# A helical minibinder against a YdeI/OmpD-associated protein

The target is a YdeI/OmpD-associated family protein from Bacteroidota, possibly a single domain of it: MATTVSQKLKVKEGYTLLTINAPKDFAADLAAPDGVKISDKTKDYTQVHWFVKDKAQMEEEVSKVVGLLKDDVVCWIYYPKGTSKIQTDLTRDKGWDALLKHDSLQWISLIAFNGTWSAFGMRLKTDADKKKEAKPKERPIFNYIDAKAKTIQLPEDFSSLLEKNKKEKAFFNTLSFTNKKEYVEWILTAKREETRNTRVKESVERLGKGWKNPANR

The starting binder has 68 residues: GEAEEMEKSMRKLLEELAKRNPEMAKYYMEQLEEAEKMDPEEFARNLPQLYMDFLKEYREFLEAEAQQ

Predicted structure:
Amino acid sequence: MATTVSQKLKVKEGYTLLTINAPKDFAADLAAPDGVKISDKTKDYTQVHWFVKDKAQMEEEVSKVVGLLKDDVVCWIYYPKGTSKIQTDLTRDKGWDALLKHDSLQWISLIAFNGTWSAFGMRLKTDADKKKEAKPKERPIFNYIDAKAKTIQLPEDFSSLLEKNKKEKAFFNTLSFTNKKEYVEWILTAKREETRNTRVKESVERLGKGWKNPANR
Amino acid sequence: GEAEEMEKSMRKLLEELAKRNPEMAKYYMEQLEEAEKMDPEEFARNLPQLYMDFLKEYREFLEAEAQQ
Repeated sequence: MATTVSQKLKVKEGYTLLTINAPKDFAADLAAPDGVKISDKTKDYTQVHWFVKDKAQMEEEVSKVVGLLKDDVVCWIYYPKGTSKIQTDLTRDKGWDALLKHDSLQWISLIAFNGTWSAFGMRLKTDADKKKEAKPKERPIFNYIDAKAKTIQLPEDFSSLLEKNKKEKAFFNTLSFTNKKEYVEWILTAKREETRNTRVKESVERLGKGWKNPANR
Repeated sequence: GEAEEMEKSMRKLLEELAKRNPEMAKYYMEQLEEAEKMDPEEFARNLPQLYMDFLKEYREFLEAEAQQ
């Protein structure tokens, strides 16, 4: 038998669903198990079901809805499907800016609710989610280097040491984009803090020797 | 399904991004390709967070570029 939409939304017997802007036919379309309560004004809820039709409504309501998230409560955000007849500036890939500014959110699922609405699931990040984000990974080079614009932002530890070493800073500033990139990449690819600290110090020392890149090539 | 449509959206945006910021496009394409090695249920579970991380970075990049 096919999985129902209420099963995809993880709605279970005994749940209380807080709704925000829900259409009249929400309960019928959900077809939840017996013992599920649906209310637009409860303070005791196991899930939030938030209908938002456009960017303006998202911007107006996001702070309130994020404030409703507690413990492991999942919020299902319903937005108009691209195949619906609703004209809107809130789509799968546009209109989410106000919500994306909240770093506290974990995104978990996208499902089709009916012919009009898709539902995007979110909850607060757990300590486990935060630990995954804090695990050592190569910081993405694109946070520092834009090859098309030929711009480089220095990591703070390198820029701080260069500031204390004016001759080396001046020489670094004369280097090509490629040579600056080579120094910054060398620092950023260090996997251990000790190695990174050494590479920052060595970069300044090698610049003092007139080396255009860390290998003097 | 919805995961397939999200993946199509992401690939389309990555193709456009590659013309403007090839390093960001390469990074997220590699993340997507790694996620695609997962079985379908695990992929569907992991794609939403990847997509929203990408969308945030992409929108911030476009805003910064427009101000130059």

The site centres on target strands bearing W107, L110 and F120, together with helical W96 and L100. Target R92, D93, D97 and D103 give it a charged rim. Binder helix 3 lays P48, Q49 and M52 across the centre, helix 1 meets the strands through E2 and M6, and helix 2 gathers around target F142. All structures and effects on binding described here are computed predictions, not measurements.

## Helix 3 across the strands and rim

Step 1 combines Y51->K and K56->L, and the modelled interaction gets weaker. In the starting design, our baseline, Y51 rests against target R92, while K56 touches target L100 and forms a salt bridge with D103. The variant has no reliable pose. A positive charge beside R92 and the removal of the salt bridge are both plausible costs.

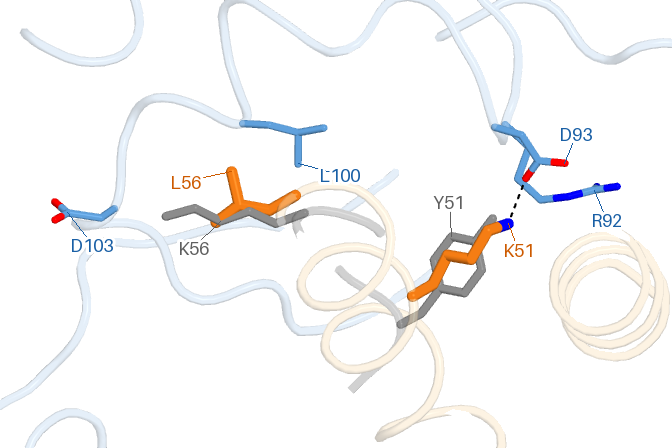
Y51->K and K56->L near target R92, D93, L100 and D103, with old side chains gray, new ones orange and target residues blue. Each close-up shows one of several predicted models, with close polar atoms joined by dashes; the text goes by what most predictions agree on, which may be fewer bonds.

Step 2, E5->D with Q49->M, brings a large predicted loss. Binder E5 only grazes target R92, whereas Q49 hydrogen-bonds to target Q106 and the backbone of W107. The variant cannot be placed confidently, but methionine lacks the amide for those bonds, making it the likelier cause.

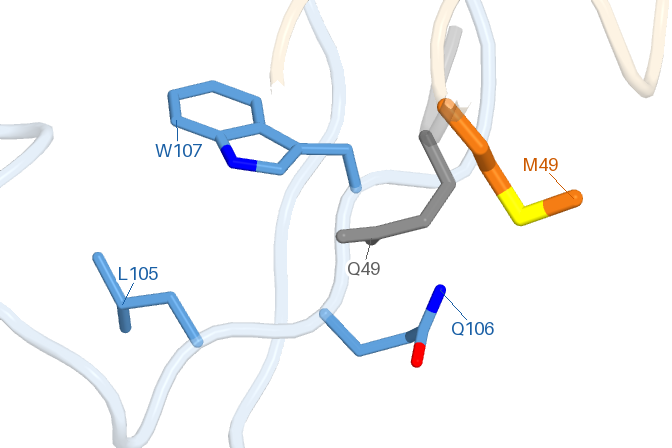
Q49->M beside target L105, Q106 and W107.

Step 3 pairs E5->D with Q49->K and ranks worse, again without a dependable pose. Lysine can donate hydrogen bonds but cannot accept them, so it may be a poor substitute for an amide along the target strand.

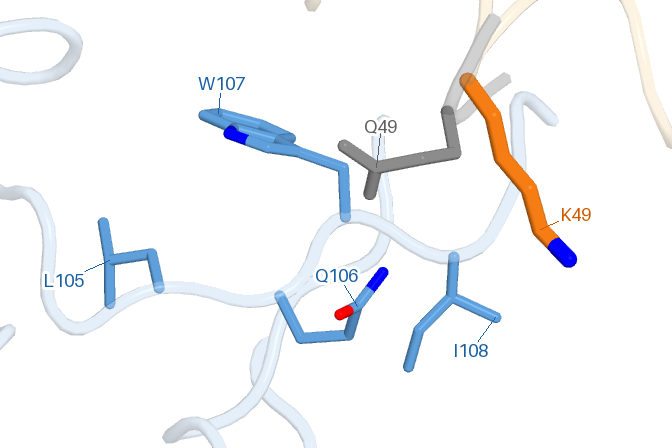
Q49->K beside target L105, Q106, W107 and I108.

In step 4, P48->D alone makes the modelled interaction much weaker. Proline sits against target W107, I108, S109 and F120. No convincing pose emerges for aspartate; presumably this largely nonpolar patch cannot repay the cost of stripping water from a carboxylate.

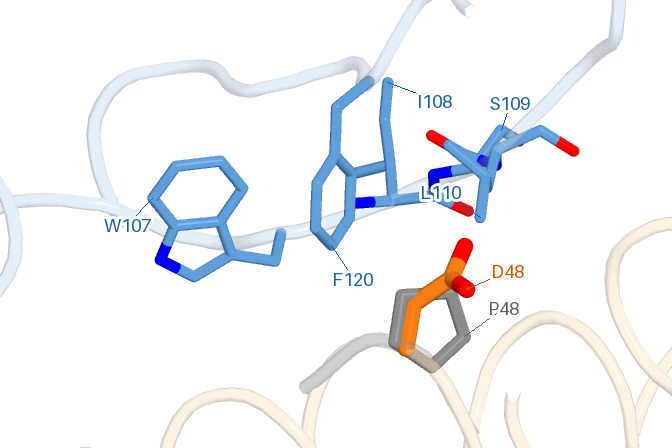
P48->D, laid onto the earlier pose, with target W107, I108, S109, L110 and F120.

Step 5 makes M52->F and R59->K, for a predicted loss. Phenylalanine meets the same target residues as methionine, W96, L100, W107 and F120, and lysine keeps the salt bridge to target D97. However, binder P48 loses target W107, and binder L55 and K56 lose target L100. The helix may sit less snugly, though neither edit can be singled out.

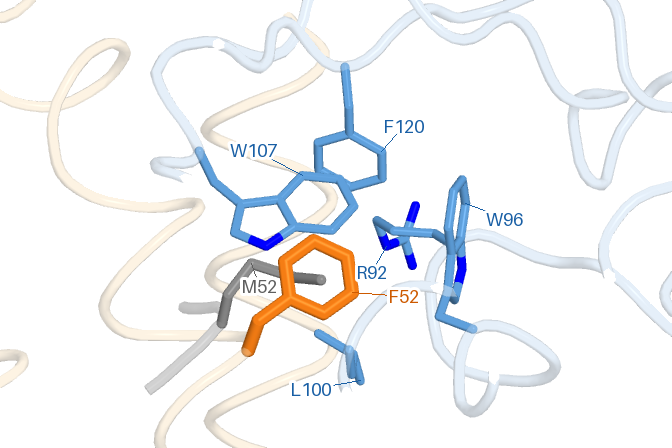
M52->F among target R92, W96, L100, W107 and F120.

Step 6 makes Y51->H, for a predicted gain, and H51 enters the baseline. Where tyrosine leaned on target R92, histidine hydrogen-bonds to that residue's backbone and to target D93. The smaller ring seems to suit this loop, even though binder P48 loses target F120 and binder L55 loses target L100.

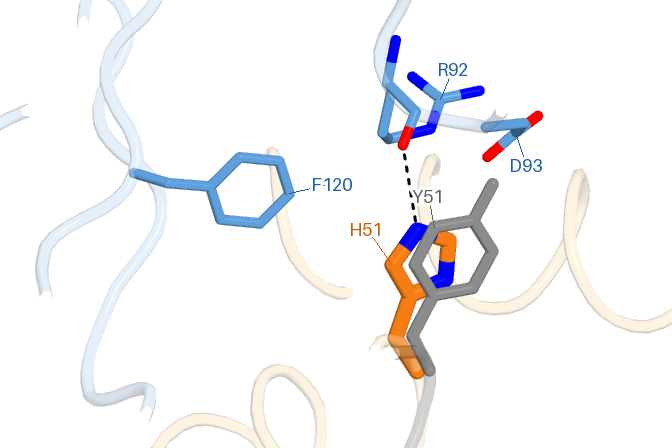
Y51->H beside target R92, D93 and F120.

With H51->R and K56->L, step 7 ranks far worse than the new baseline. The edits replace the ring bonded to target R92 and D93 and the lysine resting on target L100, and the resulting pose is uncertain. As in step 1, a long cation near R92 is suspect, but both steps also share K56->L.

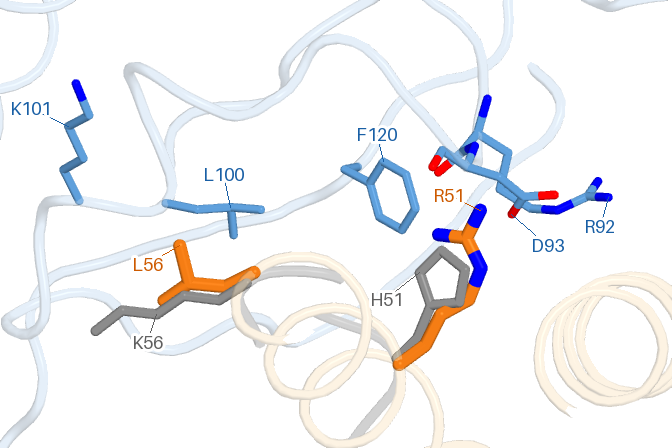
H51->R and K56->L, laid onto the earlier pose, with target R92, D93, L100, K101 and F120.

## Target F142 and the hydrophobic centre

Step 8 introduces Y28->Q and R45->H, and the modelled interaction weakens. Binder position 45 only brushes the target strands before and after. Y28, however, lies against target F142, and glutamine finds no lasting partner. The pose shifts, and binder M24, Y27 and E57 also let go of F142, suggesting that a ring at 28 helps hold this cluster together.

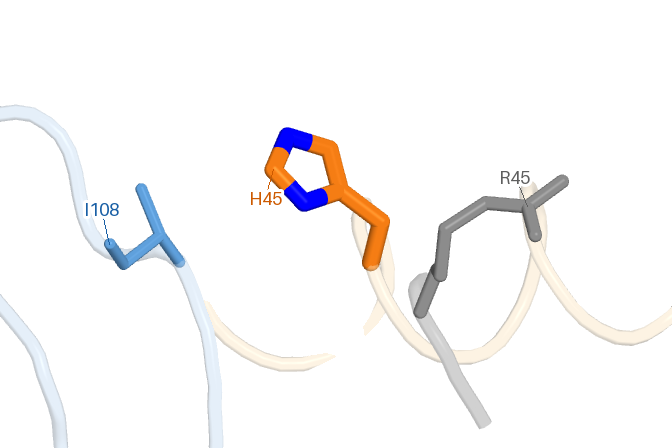
R45->H near target I108.

Step 9, M6->L with M52->F, ranks better, and both edits join the baseline. L6 keeps methionine's contacts with target R92, L110 and F120, and F52 keeps those with target W96, L100, W107 and F120. Binder P48 regains target F120 but loses I108, and binder S9 loses a hydrogen bond to target R92. Since F52 was also part of the loss in step 5, the gain may come from the less flexible leucine or from the changed surroundings; the contacts do not settle it.

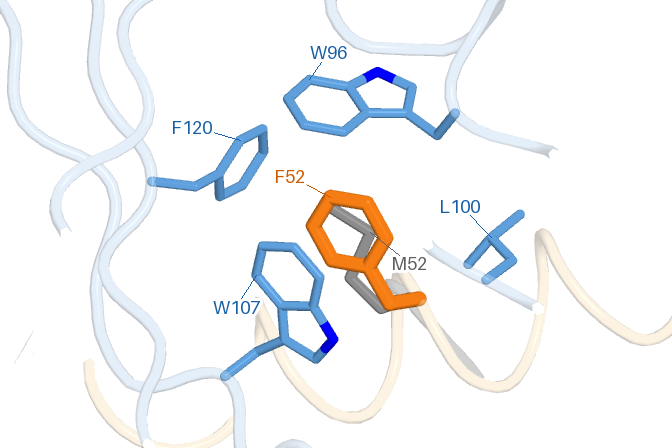
M52->F among target W96, L100, W107 and F120.

## Polar contacts around the centre

Step 10 reverses two charges, E2->K and R59->E, and the predicted loss is large. In the baseline, E2 lies along target L110, I111 and A112, while R59 just reaches target D97. The variant has no trustworthy pose. Glutamate could be repelled by D97, lysine could fit the strand poorly, or both.

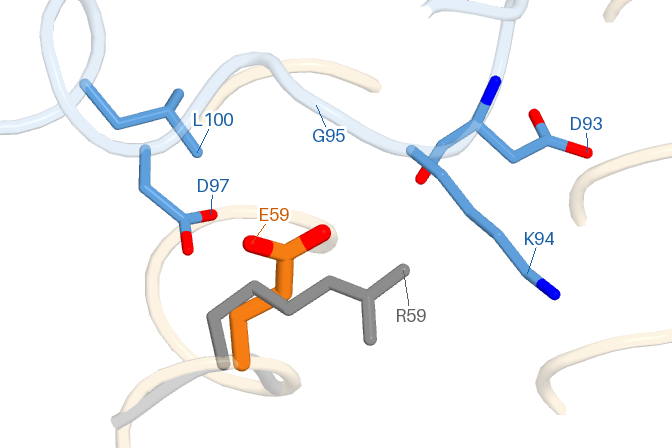
R59->E, laid onto the earlier pose, with target D93, K94, G95, D97 and L100.

E5->D and K26->R, in step 11, leave the ranking about the same and are not kept. Binder position 5 still skims target R92. R26 forms a salt bridge with target E185 where lysine had no steady partner, but exposed ion pairs often add little. That D5 is tolerated here points further toward Q49 as the source of the losses in steps 2 and 3.

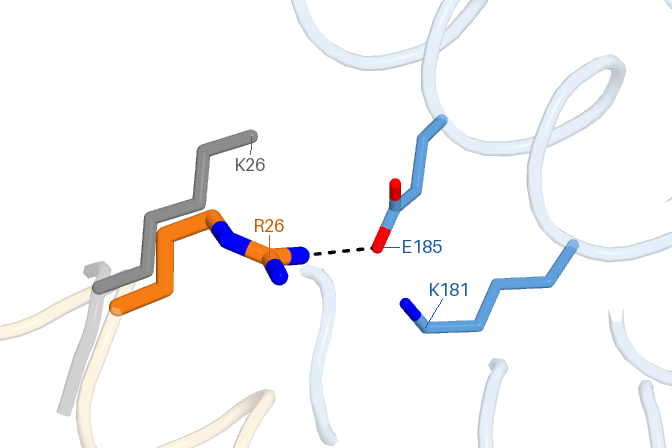
K26->R near target K181 and E185.

Step 12 combines Q49->A and K56->L, and the modelled interaction becomes much weaker. Alanine gives up the hydrogen bonds to target Q106 and the W107 backbone and scarcely reaches either residue. L56 makes only glancing contact with target L100, and binder P48 loses target W107. This fits a need for glutamine at 49, although K56->L may contribute.

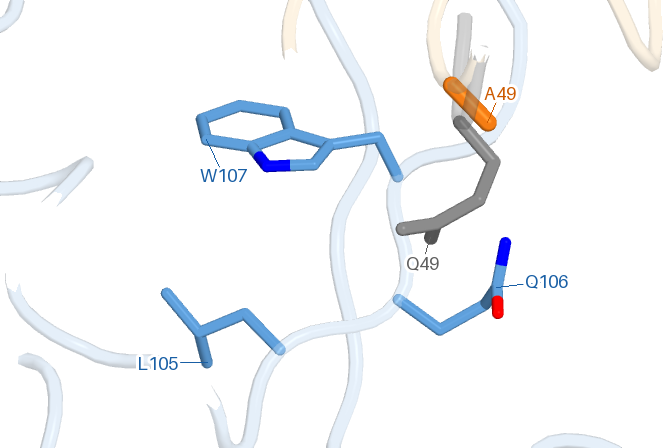
Q49->A beside target L105, Q106 and W107.

Step 13 tries F52->M with E57->Q, with no appreciable predicted change, so the baseline stands. Methionine covers target W96, L100, W107 and F120 as the ring did, and Q57 stays against target F142. Unless the edits offset each other, either hydrophobic side chain serves at 52, which hints that L6 mattered in step 9.

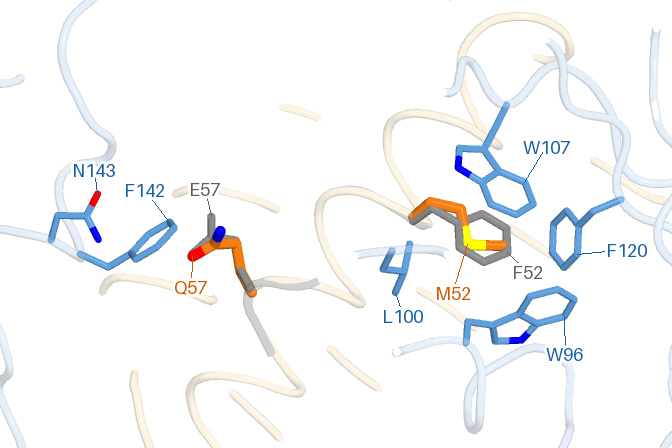
F52->M and E57->Q with target W96, L100, W107, F120, F142 and N143.

## The target's R92 loop and F142 patch

Step 14, S9->Q with H51->K, ranks far worse. Baseline S9 hydrogen-bonds to target D93 and H51 to the backbone of target R92, while the variant cannot be positioned with confidence. Glutamine may crowd the loop. A long cation at 51 also accompanies a loss once more, despite the nearby D93, though it has not been tested alone.

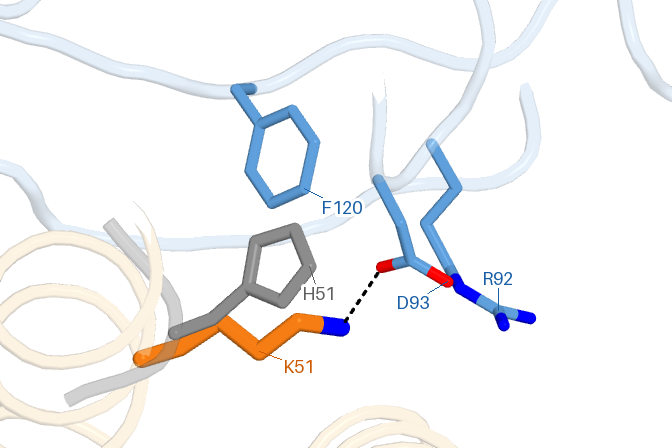
H51->K beside target R92, D93 and F120.

After Y28->F in step 15, the modelled interaction is essentially unchanged, and the baseline keeps tyrosine. Phenylalanine holds the same contact with target F142. Taken with step 8, this suggests that the ring matters and the hydroxyl is dispensable.

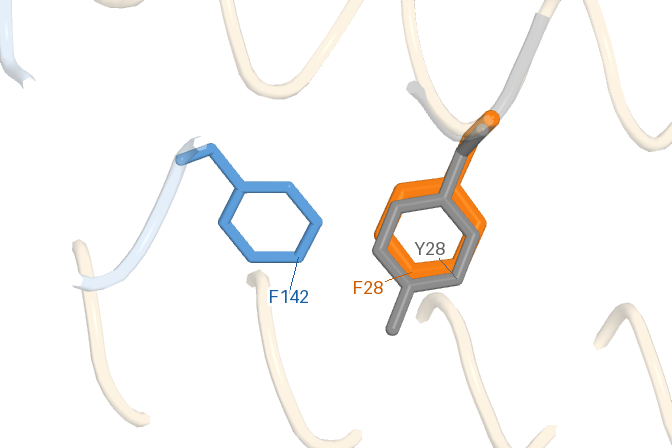
Y28->F beside target F142.

Step 16 makes A3->I and H51->F, for a large predicted gain, and both are kept. I3 lightly touches target L110, where alanine had no stable contact. F51 trades the hydrogen bond to the target R92 backbone for packing against D93. Elsewhere, binder E2 gains a hydrogen bond to target S118, S9 switches its bond from target D93 to R92, and L55 moves from target D93 to W96. A ring's fit at 51 may therefore count for more than its hydrogen bonding, but the two edits cannot be credited separately.

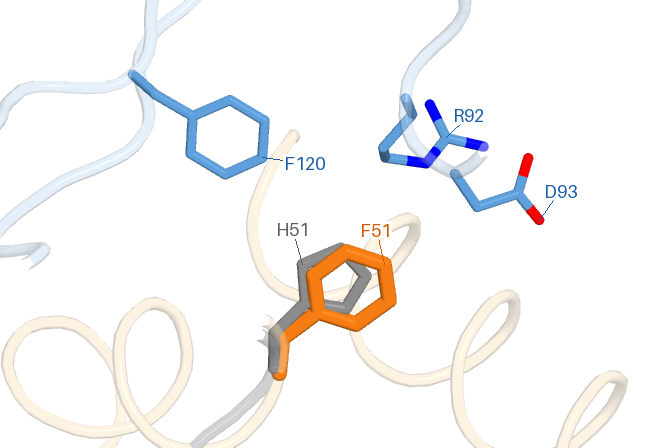
H51->F beside target R92, D93 and F120.

## The interface as a whole

The best design comes from step 16 and ranks far better than the start. It carries A3->I, M6->L, Y51->F and M52->F: GEIEELEKSMRKLLEELAKRNPEMAKYYMEQLEEAEKMDPEEFARNLPQLFFDFLKEYREFLEAEAQQ

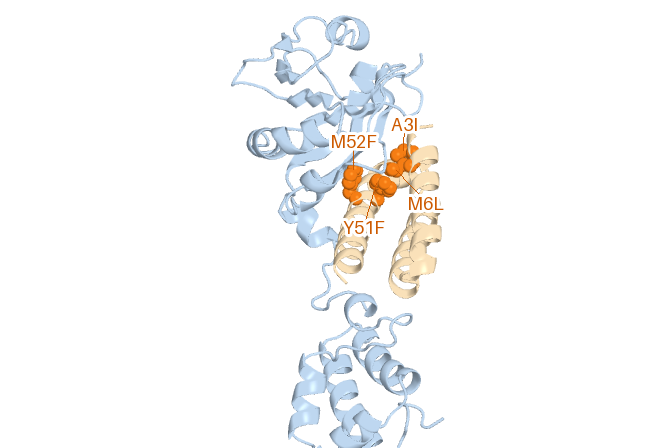
The final complex, with the target pale blue, the binder pale orange and side chains that differ from the start as orange spheres.

The predictions favor a nonpolar centre on the binder: proline at 48 against target W107 and F120, phenylalanine or methionine at 52 among target W96, L100, W107 and F120, and leucine at 6 against target L110. Alongside these, they favor glutamine at 49 to bond with the target W107 backbone, and an aromatic ring at 28 against target F142. At binder position 51 they favor a ring as well, with histidine ahead of tyrosine, and phenylalanine best when accompanied by isoleucine at 3.

Around the edge, the best model keeps binder E2 bonded to target S118, and binder K56 and R59 paired with target D103 and D97, respectively. The clearest thing to avoid is aspartate at 48. On the evidence of paired edits, the predictions also disfavor replacing Q49, putting lysine or arginine at 51 or leucine at 56, removing the ring at 28, and reversing the charges at 2 and 59 together.